The binder covers a surface of an AraC-type DNA-binding protein from Burkholderiaceae formed by an extended loop and the helices beside it. Structures and outcomes alike come from computational prediction, so every effect on binding is a plausible estimate and none is measured.

Target sequence: MKIDPEEARCRAAAPSGAQQIPWLSCALRMLQSDLAAELSMADVAASVNQSVAHFFRTFRLSVGQTPHQWRLNVRIAAAQSDLRELPLCTAEIAQKYGFSDQAHFTRIFRRIVGQTPGAWRRTH

Starting minibinder: MSEEEREAERIGRAAARRLLRAALKAAASGGSDPFQVYQFEENGFRHVVILDLEKKTYQLVIRRLPN

In silico complex, binder last:
């Protein structure tokens, strides 16, 4: 029985040789959880049975950035969504995502996004 | 960006979309972990695909392999 082209495209399998990386999946889940809280990178490393030094090295090789930078980017991405979808002010969003103050949040947001949070909200 | 890097990006995005689609279908029948990470190597590049099944999106990291 022939599979029509549309159905075949919908059923495309993973590339040959793709391998799951479970320790990294676990680390990313921890890095994306509870974004307001301080998170010890030693605790993340321990959760995946790695020394801190090994964890930083293998994470950077696999992800292309440090675990701290990854988590910061996640916080900023979540803040972007909240700015678009929620009536929270910039100070409330900064606090929600664990930034020490609004000025610090604004500086980081602008560096990563290219605009201040207020400007970004007005154009998105 | 070099032509090799553009091609690696095309390959990686196609693979990431296929992996996401397959993982979402599997999760519909009783999925558990919202994050799945895959890697593969092709044409001198390592591709790391990070799936977020809750947001139904992916992130792709492509690095040139050392010698």
């Amino acid at each position: 029985m022939k599979i029509d082209p549309e159905e075949a495209r919908c059923r495309a399998a993973a590339p040959s040789g793709a391998q799951q990386i479970p320790w990294l999946s676990c680390a990313l889940r921890m890095l994306q959880s509870d974004l307001a809280a301080e998170l010890s990178m030693a605790d993340v490393a321990a959760s995946v049975n790695q020394s801190v030094a090994h964890f930083f090295r293998t994470f950077r090789l696999s992800v292309g950035q440090t675990p701290h930078q990854w988590r910061l980017n996640v916080r900023i991405a979540a803040a972007q969504s909240d700015l678009r979808e929620l009536p929270l002010c910039t100070a409330e969003i900064a606090q929600k995502y664990g930034f020490s103050d609004q000025a610090h949040f604004t500086r980081i947001f602008r560096r990563i996004v290219g605009q201040t949070p207020g400007a970004w909200r007005r154009t998105h | 960006m070099s032509e090799e890097e553009r091609e690696a990006e095309r390959i990686g995005r196609a693979a990431a979309r296929r992996l996401l689609r397959a993982a979402l279908k599997a999760a519909a029948s009783g999925g558990s972990d919202p994050f799945q990470v895959y890697q593969f190597e092709e044409n001198g590049f390592r591709h790391v695909v990070i799936l977020d099944l809750e947001k139904k999106t992916y992130q792709l990291v492509i690095r040139r392999l050392p010698n």

The binder's first strand runs along the target loop, with backbone hydrogen bonds from Val37 and Gln39 to target Ile21 and Gln19. Its helix meets target Ala14 and Pro15, and its other strands reach target Ser62, Val63 and Trp70. The starting sequence is the first working design.

## Trial 1

The R18A/L19I/Y38A variant looks like a worse binder than the working design in the prediction. Binder Tyr38 lies against target Gln19 and Gln20 and hydrogen-bonds to the latter, whereas alanine only grazes them. Helix position 18 stays peripheral and Ile19 keeps the leucine's contacts, making the missing ring the likeliest cause.

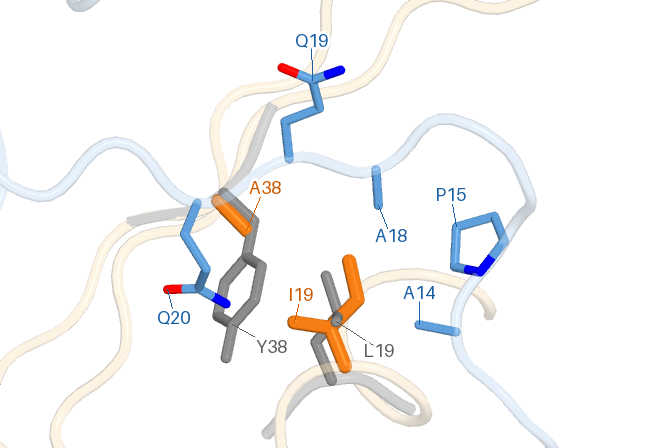
Y38A and L19I near target Pro15, Gln19 and Gln20, with old side chains gray, new ones orange and target residues blue. Here and below, any dashes link polar atoms that lie close in one sampled model; a bond that most other predictions lack is treated as absent in the text.

## Trial 2

It seems that F35I/Q39V/V48T/R63E binds much less strongly in the model. Binder Ile35 still meets target Arg29 and Gln32 and adds Leu28, while Val39 keeps its backbone pairing. Thr48 gains a hydrogen bond to the backbone of target Ser62, and position 63 remains marginal. These contacts do not explain the loss.

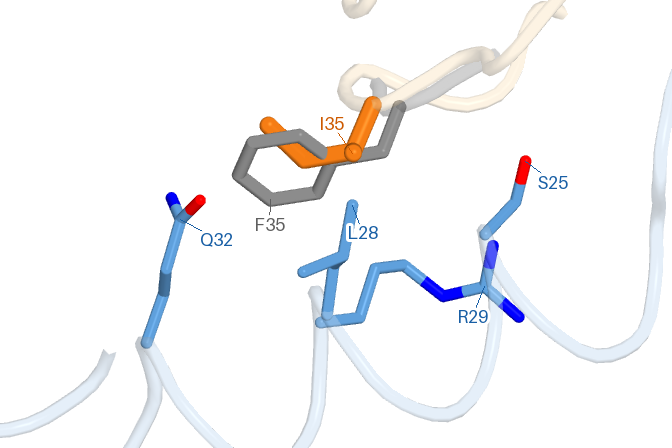
F35I beside target Ser25, Leu28, Arg29 and Gln32.

## Trial 3

A15F/R18Q/F35Y/Q36H is predicted not to matter for binding. On the first strand, binder Tyr35 adds packing with target Leu28, a hydrogen bond to Gln32 and a backbone bond to Ser25, without net benefit. Binder Phe15 rests on target Pro15 as alanine does, and positions 18 and 36 contribute little.

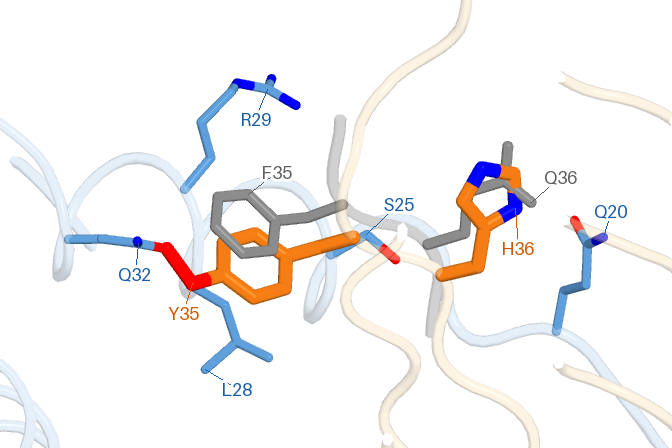
F35Y and Q36H near target Ser25, Arg29 and Gln32.

## Trial 4

L19V/V37W/I50L looks like a far worse binder, with no reliable complex predicted. Binder Val37 normally sits against target Ile21, Leu24 and Ser25, and Ile50, on the second strand, against Leu28 and Trp70. Tryptophan may be too bulky to let the backbones pair, although the other replacements could contribute.

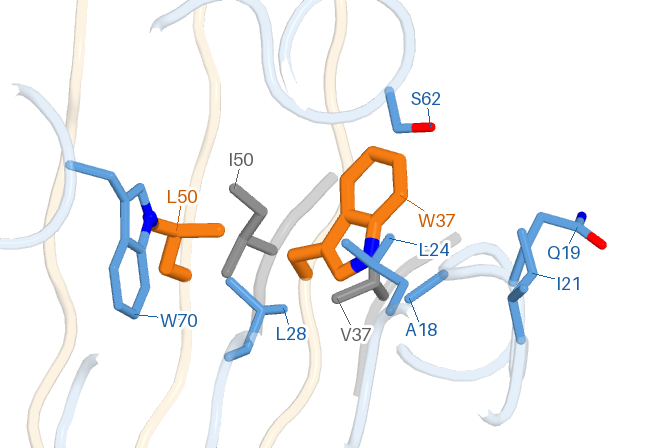
V37W and I50L near target Ile21, Leu24, Leu28 and Trp70.

## Trial 5

The model suggests that K25W/Q59V/R63T binds less strongly. Binder Trp25 brings the helix into new contact with target Pro5 and Ala8. On the third strand, Val59 still meets target Trp70, while Thr63 loses the arginine's faint contacts. The added packing does not rescue this combination, and the cause is unclear.

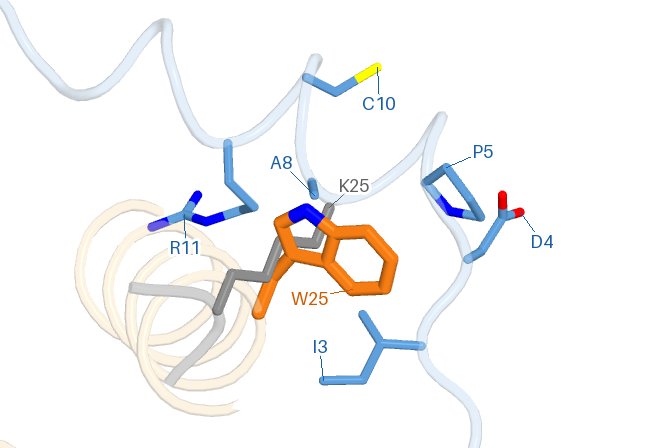
K25W beside target Pro5 and Ala8.

## Trial 6

R18I appears to leave predicted binding unchanged. Binder Arg18 only brushes target Ala13 and Pro15, and isoleucine settles against Ala13. A small hydrophobic contact at this edge seems to be worth little.

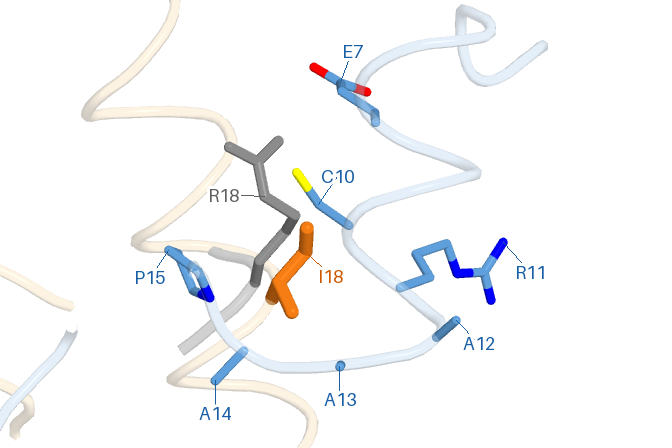
R18I near target Ala13 and Pro15.

## Trial 7

R18Y/Y38E/R63Y looks like a much poorer binder, and the model cannot place it with confidence. Binder positions 18 and 63 are marginal beforehand, whereas Tyr38 covers target Gln19 and Gln20. Exchanging that ring for a flexible, charged side chain is a plausible cause, though not an isolated one.

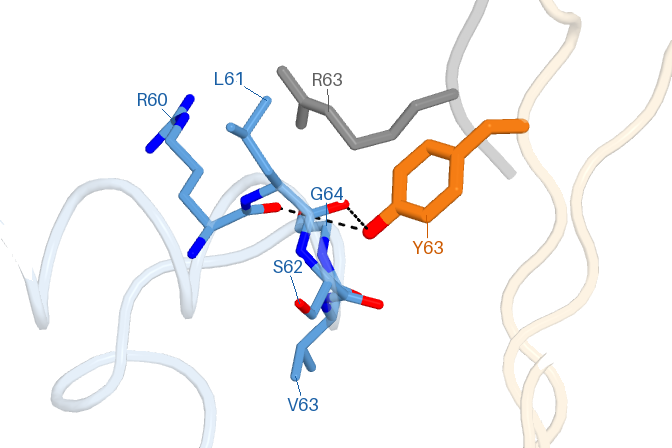
R63Y near target Arg60, Leu61 and Gly64.

## Trial 8

It seems that Y38W binds more strongly in the model, and it becomes the working design. Binder Trp38 gives up the hydrogen bond to target Gln20 but still covers Gln19 and Gln20, and also reaches Arg11, Ala14 and Ala18. Binder Ala26 newly meets target Glu6. A broad aromatic face probably suits this loop better than the tyrosine's polar contact.

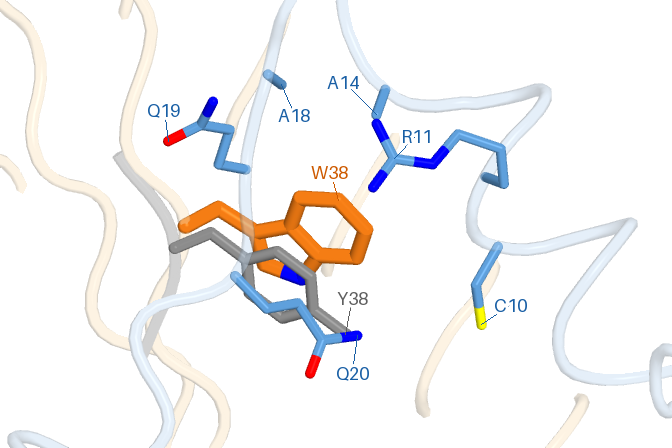
Y38W among target Arg11, Ala14, Ala18, Gln19 and Gln20.

## Trial 9

R18V makes no evident difference to predicted binding and is not kept. Binder Val18 lies against target Ala13 and Ala14, and Arg63 bonds to the backbone of target Leu61. Meanwhile Trp38 loses target Arg11 and Ala14, and Ala26 loses Glu6, so these outer contacts may be dispensable or offset by the gains.

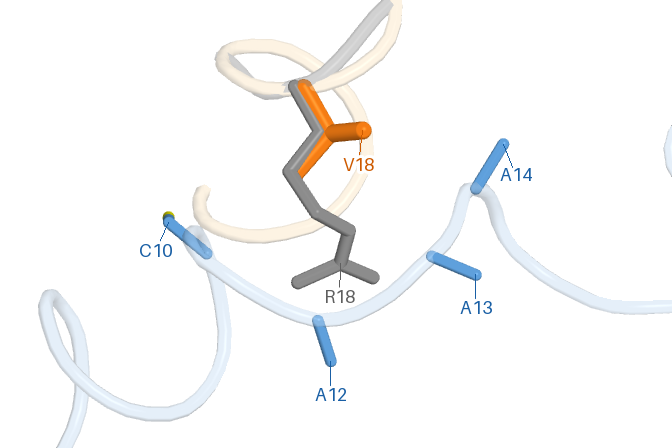
R18V near target Ala13 and Ala14, with the old binder laid onto the new pose.

## Trial 10

K25E/G31P/D52E/K56P looks like a better binder in the prediction and is carried forward. None of the new residues touches the target consistently. The binder shifts, losing the Ala26 contact with target Glu6 and the Trp38 contact with Arg11. Contacts do not account for the gain, but the prolines may stiffen the binder's loops, and removing lysines may favor its approach to target arginines.

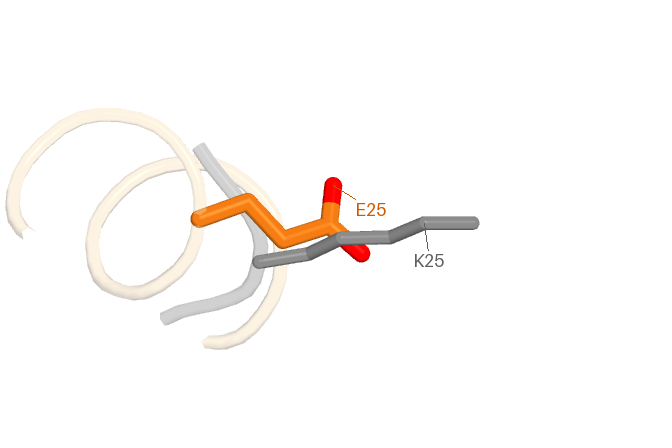
K25E, with no target residue close enough to be drawn.

## Trial 11

V37A/Q39V/F40W/V61S is modelled to bind about as strongly as the working design and is not kept. Despite a shifted pose, binder Ala37 and Val39 preserve the backbone bonds to target Ile21 and Gln19, suggesting that the pairing tolerates small side chains. Binder Trp40 covers target Pro15 and Ala18 as phenylalanine does. Ser61 loosens its contact with target Val63, possibly offset by new contacts such as binder Trp38 with target Cys10.

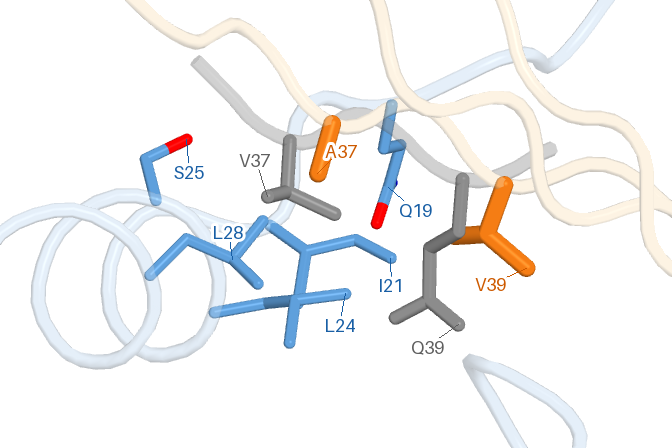
V37A and Q39V along target Gln19, Ile21 and Leu24.

## Trial 12

F40L is predicted to hurt binding severely. Binder Phe40 spans target Pro15 and Ala18, but leucine reaches only Ala18. Elsewhere, binder Gln59 loses target Trp70, while Phe35 gains a backbone bond to Ser25. Aromatic rings stack well on proline, and this lone replacement suggests that a ring helps seat this end of the strand.

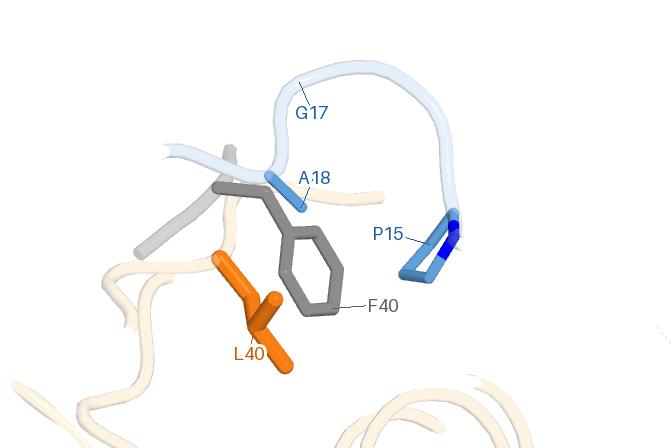
F40L beside target Pro15, Gly17 and Ala18.

## Trial 13

D33Q/V48F/I50M looks like a far worse binder in the model. Binder Gln33 reduces a loop salt bridge with target Arg29 to a hydrogen bond. On the second strand, Phe48 adds target Ile21 and Met50 adds Leu28. The lost charge may matter, or the larger side chains may fit less well than the β-branched originals, which favor strands.

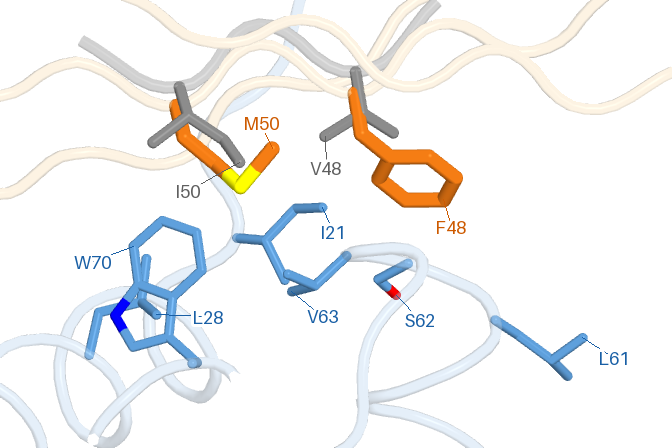
I50M and V48F near target Ile21, Leu28, Ser62 and Val63.

## Trial 14

It seems that A14R/R18E/D33E binds more strongly in the prediction, and it becomes the working design. Binder Arg14 makes no lasting target contact, Glu18 only skims target Ala12, and Glu33 loses the salt bridge to Arg29. The contacts leave the gain unexplained. Arg14 and Glu18, a helical turn apart, might pair and steady the binder helix.

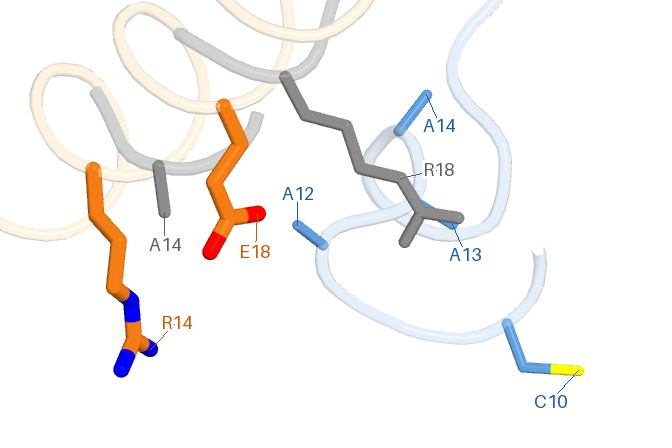
R18E and A14R near target Ala12, Ala13 and Ala14.

## Trial 15

E18K/F40V/V61I is expected to hurt binding greatly. Binder Lys18 stays peripheral, Val40 still meets target Ala18, and Ile61 trades target Val63 for Trp70. The binder shifts, and Arg46, Gln59 and Arg63 lose target Ser62, Trp70 and Leu61, respectively. New contacts, including a restored salt bridge to target Arg29, do not compensate. The result fits a need for a ring at position 40 without isolating it.

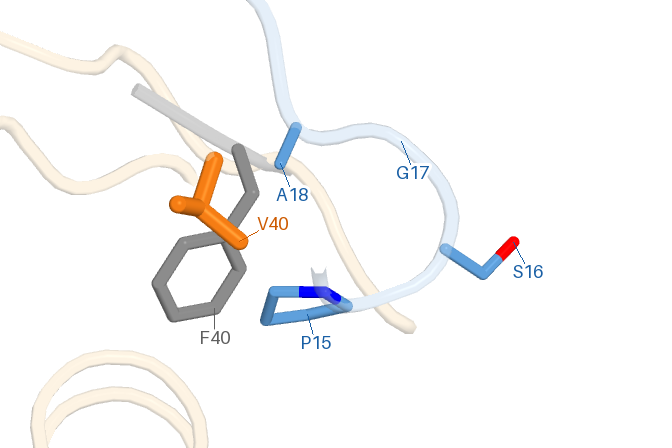
F40V beside target Pro15 and Ala18.

## Trial 16

V37F/R46F/V48A/E52D looks like a far worse binder, and no dependable complex is predicted. A large ring again takes the place of binder Val37 at the backbone pairing and may crowd it. Binder Arg46 and Val48, which respectively hydrogen-bond to and rest against target Ser62, are also removed, so the cause may be shared.

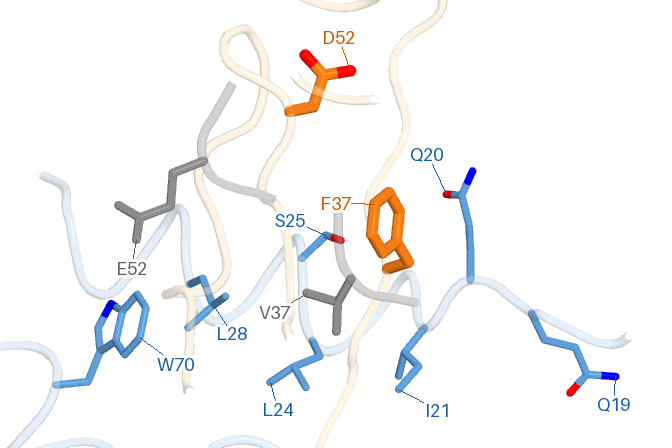
V37F and E52D near target Ile21, Leu24 and Trp70, with the variant laid onto the earlier design's pose.

## The final design and the target's preferences

The best design is that of trial 14, combining Y38W, K25E/G31P/D52E/K56P and A14R/R18E/D33E. It is predicted to bind far better than the start, with a confidently modelled interface.

Final sequence: MSEEEREAERIGRRAARELLRAALEAAASGPSEPFQVWQFEENGFRHVVILELEKPTYQLVIRRLPN

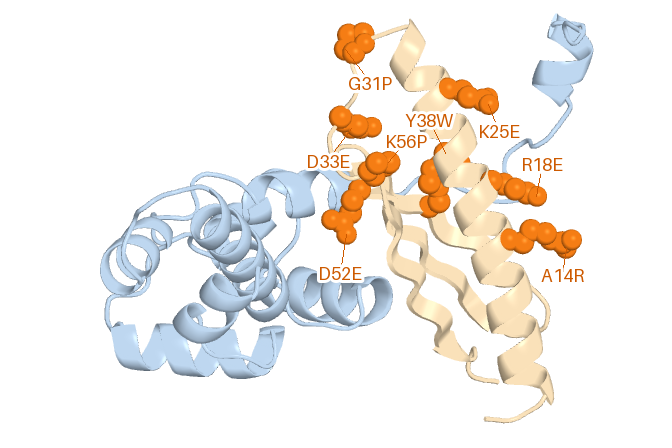
The final complex, with the target pale blue, the binder pale orange and side chains that differ from the start as orange spheres.

The predictions favor a binder strand paired with the backbone of target Gln19 and Ile21, with a small residue at binder position 37 and glutamine or valine at 39. The clearest preferences are aromatic: tryptophan at 38, over target Ala18, Gln19 and Gln20, and phenylalanine, or perhaps tryptophan, at 40 beside Ala18.

Binder Phe35 covers target Leu28, Arg29, Gln32 and Trp70, and tyrosine appears tolerated there. Binder Val48 and Ile50 meet the target patch of Ser62, Val63 and Trp70, supported by Arg46, Gln59, Val61 and Arg63. Every variant altering 48, 50 or 63 fares worse, though always with other replacements present.

The predictions argue against bulky rings at 37 and against losing the rings at 38 or 40. Extra hydrophobic contact at 18 brings no evident benefit, and the salt bridge to target Arg29 appears optional. Loop prolines and altered surface charges away from the interface are favored as groups, for reasons that remain uncertain.